Researcher: The target is a bacterial superoxide dismutase: MKIIAIEKEFKDVDWSNKSDILEQEARHVHGLYISEYLREIYFTEDNNAVLIMECKSLEHAKEILDELPLVKAKLIKFKIMQLNPYSGYKRIIKKDNIQEK

The starting antibody Fv, numbered sequentially along each chain, is: VH: EVQLVESGGGLVQPKGSLKLSCAASGFDDEYLSANWVRQAPGKGLEWVARIRPKVNGYVTYYADSVKDRFTISRDDSQSMLYLQMNNLKTEDTAMYYCVRLIFKYWGQGTSVTVSS VL: DIQMTQSPASLSASVGETVTITCRASGNIDDELAWFQQKQGKSPQLLVYNADILVDGVPSRFSGSGSGTQYSLKINSLQPEDFGSYYCQHSYDGTYTFGGGTKLEIK

Structure prediction before any mutation:
């Protein structure tokens, strides 16, 4: 199952002096990438992380994300959604495949 | 498909020791916490212990009622979860459940009776 | 630690009725609340997590709601298979706390 996770910071977080937990986060994220639960990770212009994940379910993705150091420390949380394949090509594939011999 | 099977329960005297095991199959996730939950006869649910994944250093958490007496551990290579229970009290009498994935997966439980 | 107060402790209702069970936390738990059903002699089953997200396979007559410190589980059109015990649980502070439970009996 393909899942997108979009970071949301808590309102009153002071990010100064967080270098140790940020290093722990990066190590954890690297582990998720190597294990192939995490496929892609980016930041938006507002510095919110966007993750593309491959998990068994939304519940699986939720708990994987809940174990992240920044989530556990209540510094960030994620909104998650299942992604489905682009369906628009069906319109041109069906049309192109309807032929008489 | 997902199975959690607890074992190691039984009758034990006060101040005795017992080790519970939970074998997981159809479920392989070294990036998740694992938990024990118990339920005394006719009572509600009580969370007992949590162990975090290897990437988090296997950090453990315990309910105050069992702290310093119980030890949770895991063996990810064998998909096993353990609960070592020492200095048992009659209040520890309960059904003990192995629990995984935001408490979505529960075993059938193993019964522990602490009685003279 | 954040405590959970669940009410009512017991509830009798007829098939087809709508019932509501509530949980109040002693501090903000930021929607980190789950609901469980336990039928007699069986393991608990997760119904709802994150306050309002239904687990796949749970009937749509179940719904969770609330925010902050006040949360509810609603069961519309009660069915015979819905009787049993219900528990809320928070997961906010790295530990877990269950509510005291609600025993739902069918008239």

Modeller: Every structure and binding effect discussed here is computed, not measured.

Researcher: What happens with heavy Y31H/N56P/L101F and light G94Y?

Modeller: Predicted binding is far weaker, with no reliable pose. In the starting design, heavy Y31 in CDR-H1 lies against target G31, L32, S35 and Y37, while heavy N56 hydrogen-bonds to target H28 and E67. Histidine is shorter than tyrosine and proline lacks asparagine's amide, so both patches may suffer.

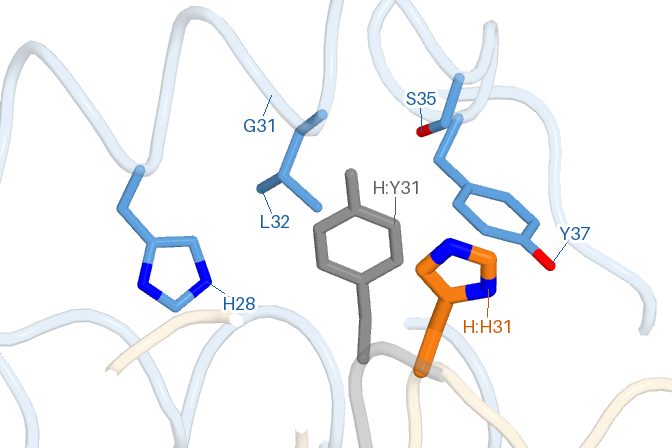
Heavy Y31H overlaid on the starting pose near target G31, L32 and Y37, with the old side chain gray, the new orange and the target blue. Each close-up shows one of several predicted models, with close polar atoms joined by dashes; some don't hold up in repeat predictions, and the text doesn't count them.

Researcher: And heavy Y31R/I102N with light D30S/V55A?

Modeller: It ranks far lower, and its placement is uncertain. Heavy I102 in CDR-H3 rests against target E59, K62 and E63, where asparagine offers less nonpolar surface. Serine also cannot keep light D30's salt bridge to target K77.

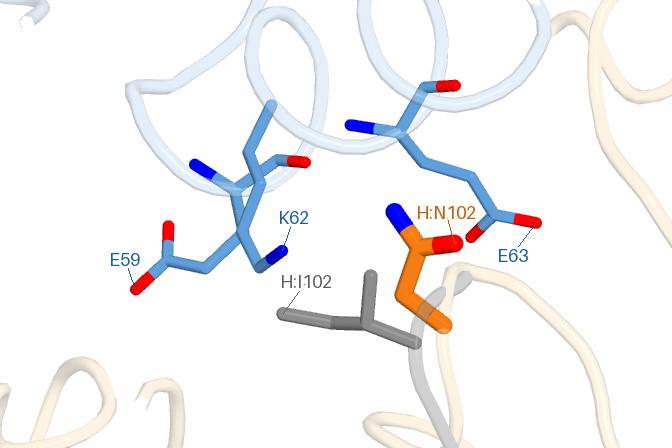
Heavy I102N overlaid on the starting pose beside target E59, K62 and E63.

Researcher: What about heavy Y31H with light Y49F/V55K/Y92K?

Modeller: This scores far below the start, without a dependable pose. Light Y92 in CDR-L3 lies along target K74, so lysine there could bring repulsion, though no single substitution can be blamed.

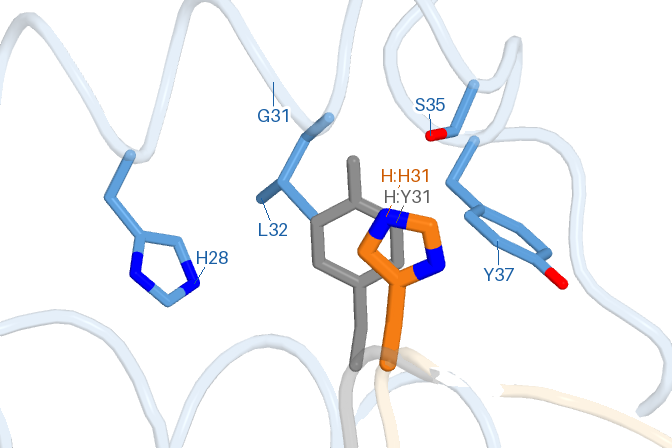
Heavy Y31H with target H28, G31, L32, S35 and Y37.

Researcher: How does heavy L32K/R52K with light E32K/G94Q fare?

Modeller: The modelled interaction gets much weaker, and no clear pose emerges. Heavy L32 nestles among target H60, E63 and I64, where lysine may be hard to bury. Light E32K reverses a charge that paired with target K74.

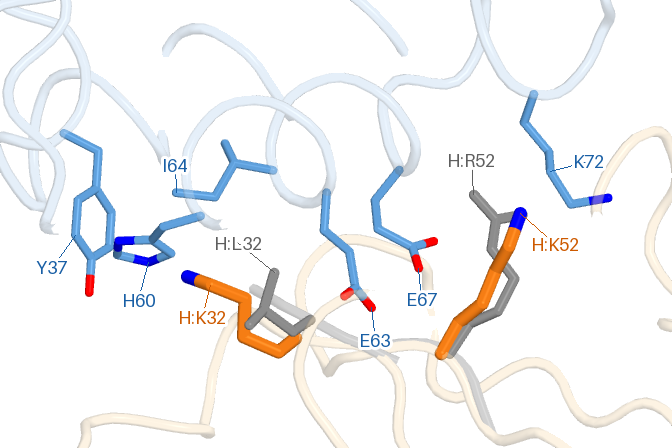
Heavy L32K/R52K overlaid on the starting pose near target H60, I64 and E67.

Researcher: Suppose we take heavy V55P/I102K and light V55T/Y92S?

Modeller: It is predicted to bind far more weakly, with its position unresolved. Heavy V55 touches target H28, heavy I102 sits beside target K62, and light Y92 covers target K74. Replacing them plausibly costs packing in several places.

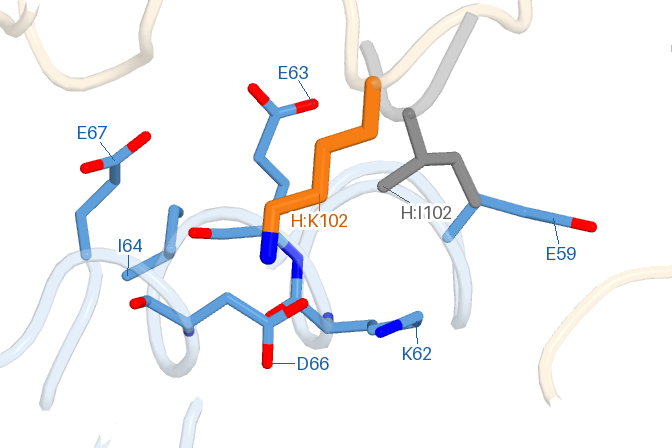
Heavy I102K overlaid on the starting pose near target E59, K62 and E63.

Researcher: What comes of heavy G26M/D28A and light Y49V/D93R?

Modeller: It ranks far lower, again without a trustworthy pose. Only light Y49, a framework residue, had substantial contact, against target E59 and K62. Valine may be too short to reach them.

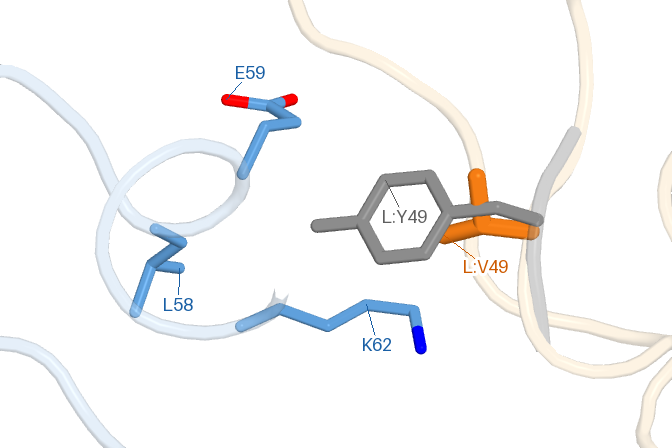
Light Y49V overlaid on the starting pose beside target L58, E59 and K62.

Researcher: And heavy Y31N/L32D/L101F with light Y49D?

Modeller: Predicted binding is much weaker, and the pose is unreliable. Aspartates replace packing residues next to target E63 and E59, which probably puts like charges together. The start remains the current lead.

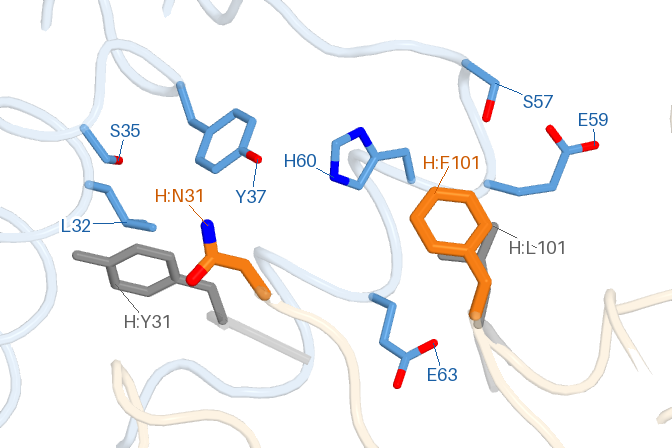
Heavy Y31N/L101F overlaid on the starting pose near target Y37, E59 and H60.

Researcher: How about heavy D29Y/L32V/S33L and light Y92F?

Modeller: This variant scores far below the current lead and has no convincing placement. Leucine cannot make heavy S33's side-chain hydrogen bond to target E67, and valine at heavy 32 may reach less well toward target I64.

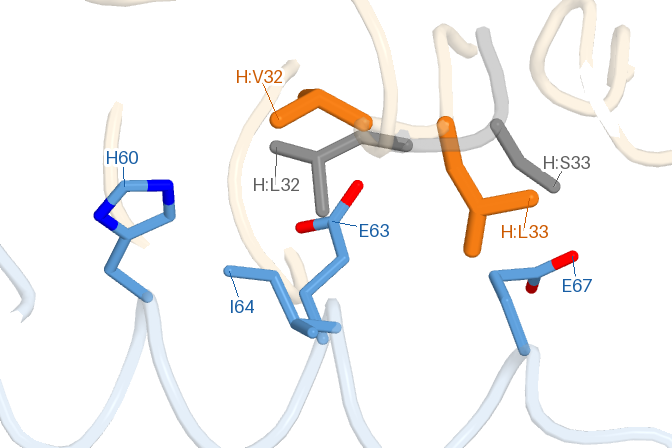
Heavy L32V/S33L with target H60, E63, I64 and E67.

Researcher: What do heavy F103G/K104L and light Y92W/G94D do?

Modeller: Predicted binding is stronger, and this becomes the current lead. Light D94 forms a salt bridge with target K72, which glycine only grazed. Light W92 keeps the packing and backbone hydrogen bond to target K74. Heavy L104 gives up a salt bridge to target E59 but still rests on it, and heavy 103 stays out of steady contact. Light E32 switches from target K74 to K62. The new charge pair may help, but its share is not isolated.

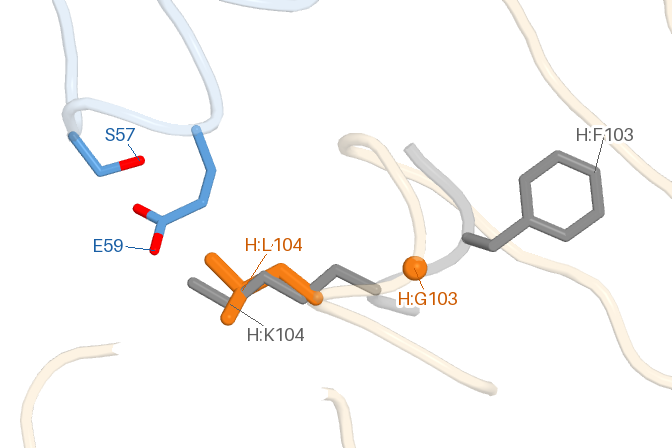
Heavy K104L/F103G near target S57 and E59.

Researcher: From there, heavy Y31E with light D30N/Y49F?

Modeller: The modelled interaction gets far weaker. Heavy E31 touches only target Y37, losing tyrosine's broad packing and its hydrogen bonds to target G31 and S35. Light N30 meets target F10 but loses the K77 salt bridge. Those losses seem to outweigh light F49's added contact with target L58.

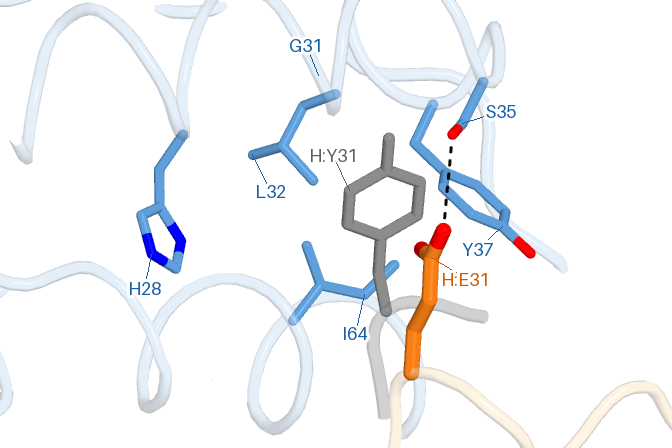
Heavy Y31E with target G31, L32, S35 and Y37.

Researcher: And heavy Y31R/R52G with light Y49F?

Modeller: It ranks higher, so all three substitutions join the current lead. Heavy R31 keeps the hydrogen bond to target G31's backbone and lies on G31, L32 and Y37, perhaps because its long side chain can stand in for the ring. Light F49 adds nonpolar contact with target L58. Heavy F27 now meets target H60, and heavy D29 hydrogen-bonds to target Y37. The gain comes despite heavy G52 giving up arginine's bonds to target E67.

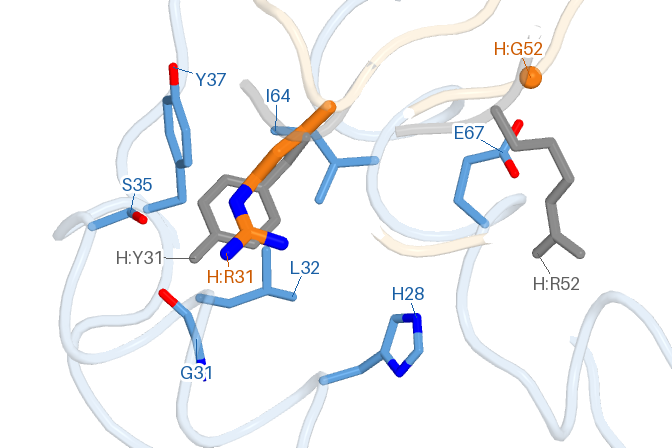
Heavy Y31R/R52G near target G31, L32, Y37 and E67.

Researcher: What follows from heavy D29E/N56T/L101M?

Modeller: It is predicted to bind more weakly. Heavy E29 loses aspartate's hydrogen bonds to target Y37 and H60, and heavy T56 loses asparagine's to target H28 and E67. These bonds probably depend on exact reach. Heavy M101 adds contact with target E59, apparently too little to compensate.

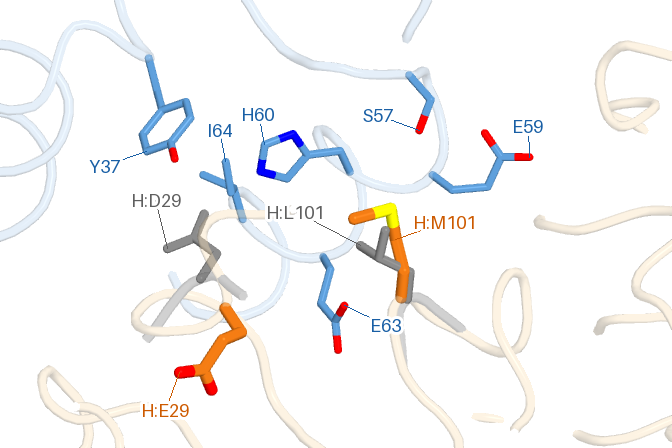
Heavy L101M/D29E near target Y37, E59 and H60.

Researcher: How do heavy E30D/G52S and light F49Y/T95V compare?

Modeller: They score below the current lead. Heavy 30 and light 95 make no lasting contact either way, and heavy S52 only brushes target E67. The clearest loss, and a possible cause, is light 49's contact with target L58.

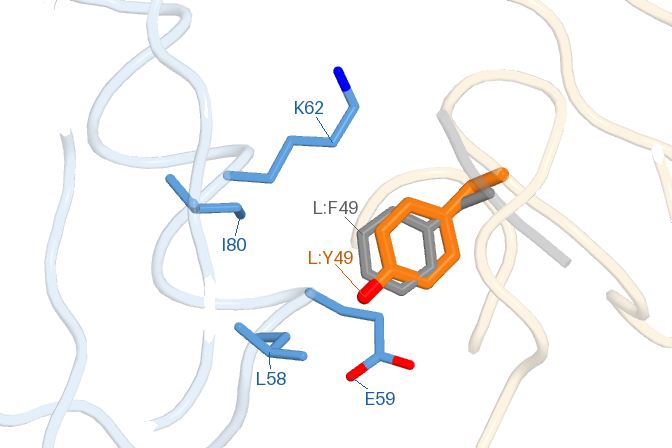
Light F49Y beside target L58, E59 and K62.

Researcher: And heavy V55L/L104R with light F49Y/V55A?

Modeller: Predicted binding is far weaker. Yet heavy L55 still meets target H28, light Y49 keeps target L58 this time, and heavy R104 trades packing on target E59 for a salt bridge. The contacts do not explain so large a drop.

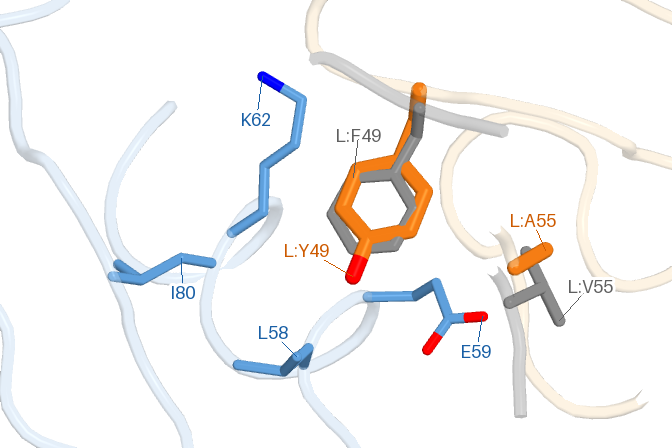
Light F49Y/V55A near target L58, E59 and K62.

Researcher: What about restoring three starting residues, heavy L104K and light F49Y/W92Y?

Modeller: That ranks lower. Heavy K104 regains its salt bridge to target E59, but light Y49 loses target L58 and light Y92 lacks tryptophan's reach to target F10. Nonpolar contact may matter more here than an exposed charge pair.

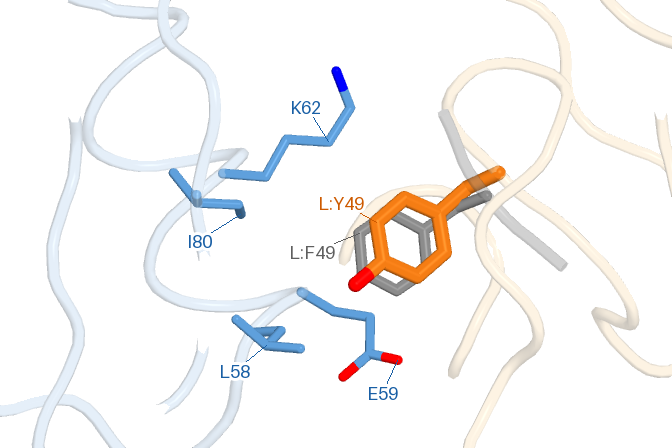
Light F49Y with target L58, E59, K62 and I80.

Researcher: How does heavy L32Y/P53T with light D93E do?

Modeller: The modelled interaction gets much weaker. Heavy Y32 keeps target H60 but loses E63 and I64, and neighbouring heavy F27 and D29 lose contacts too, suggesting that the bulky ring displaces the loop. Heavy T53 gains a hydrogen bond to target E67, while light E93 makes no steady contact.

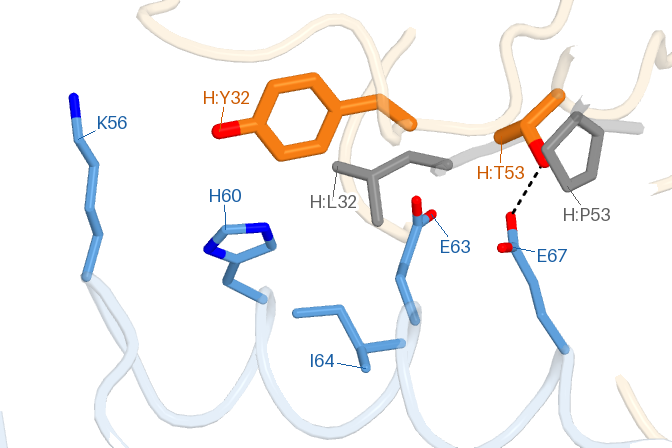
Heavy L32Y/P53T near target H60, E63, I64 and E67.

Researcher: And heavy F27A with light N50D/W92Y?

Modeller: This scores below the current lead. Light D50 turns a hydrogen bond with target K62 into a salt bridge, but heavy A27 no longer reaches target H60, and light Y92 again misses target F10. Reduced aromatic packing is a plausible reason.

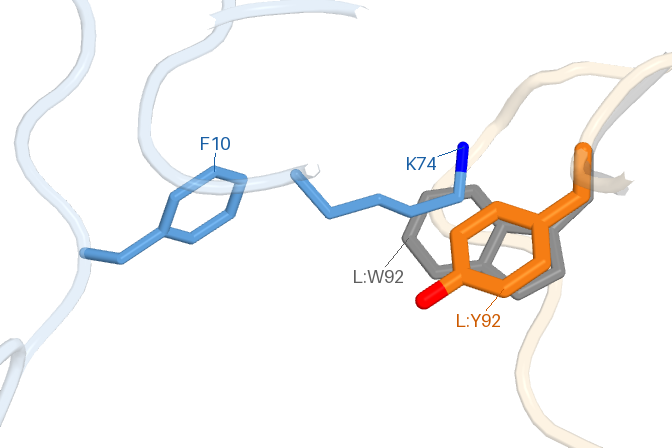
Light W92Y beside target F10 and K74.

Researcher: What happens with heavy L32T and light D30E/N50W/V55K?

Modeller: It is predicted to bind more weakly. The shorter heavy T32 loses target H60. Light W50 reaches target F78 and I80 but drops the hydrogen bond to K62. Light E30 keeps the bridge to target K77, and light K55 hardly meets the target. The new packing seems not to cover the losses.

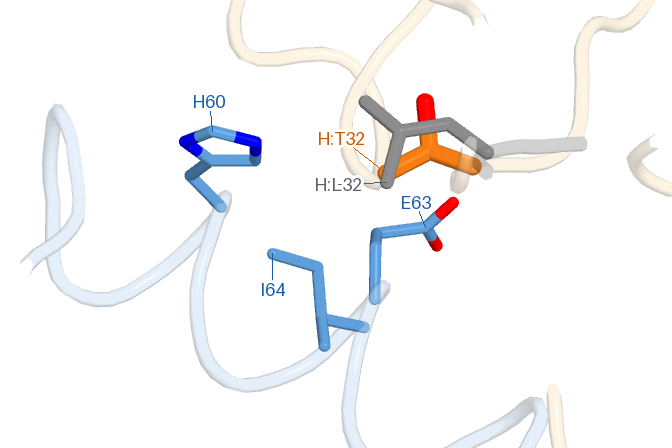
Heavy L32T among target H60, E63 and I64.

Researcher: Which design comes out on top, and what does this target want?

Modeller: The top design carries heavy Y31R/R52G/F103G/K104L and light Y49F/Y92W/G94D. It ranks far above the start, with a confidently predicted interface: VH: EVQLVESGGGLVQPKGSLKLSCAASGFDDERLSANWVRQAPGKGLEWVARIGPKVNGYVTYYADSVKDRFTISRDDSQSMLYLQMNNLKTEDTAMYYCVRLIGLYWGQGTSVTVSS VL: DIQMTQSPASLSASVGETVTITCRASGNIDDELAWFQQKQGKSPQLLVFNADILVDGVPSRFSGSGSGTQYSLKINSLQPEDFGSYYCQHSWDDTYTFGGGTKLEIK

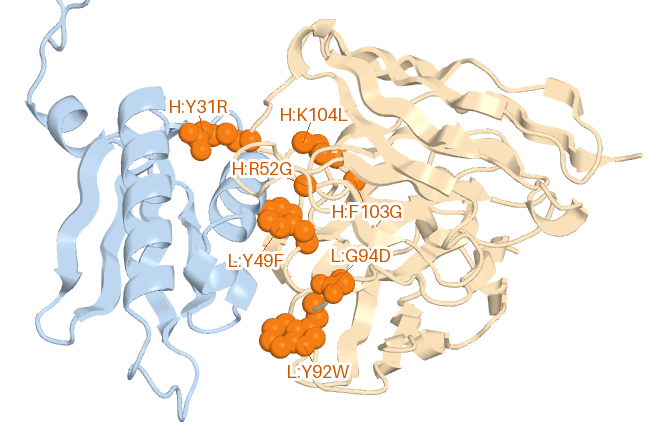
The final complex, target pale blue and binder pale orange, with side chains that differ from the start as orange spheres.

The predictions favor nonpolar packing along the target helix from L58 to I64, supplied by leucines at heavy 32, 101 and 104, isoleucine at heavy 102, and phenylalanines at heavy 27 and light 49. Tryptophan at light 92 spans target F10 and K74. Heavy 31 suits a long side chain, such as arginine, that can lie along target G31 and L32 and hydrogen-bond to the backbone.

Around this packing, they favor short polar groups: heavy D29 for target Y37 and H60, heavy S33 for E63, heavy N56 for H28 and E67, and light N50 for K62. Acids at light 30 and 32 pair with target K77 and K62. Light D94's bridge to target K72 does not persist in the final model.

They disfavor replacing heavy L32 or I102, shortening heavy 31, and trading packing for extra salt bridges. Since every variant combines several substitutions, these preferences are inferences rather than isolated effects.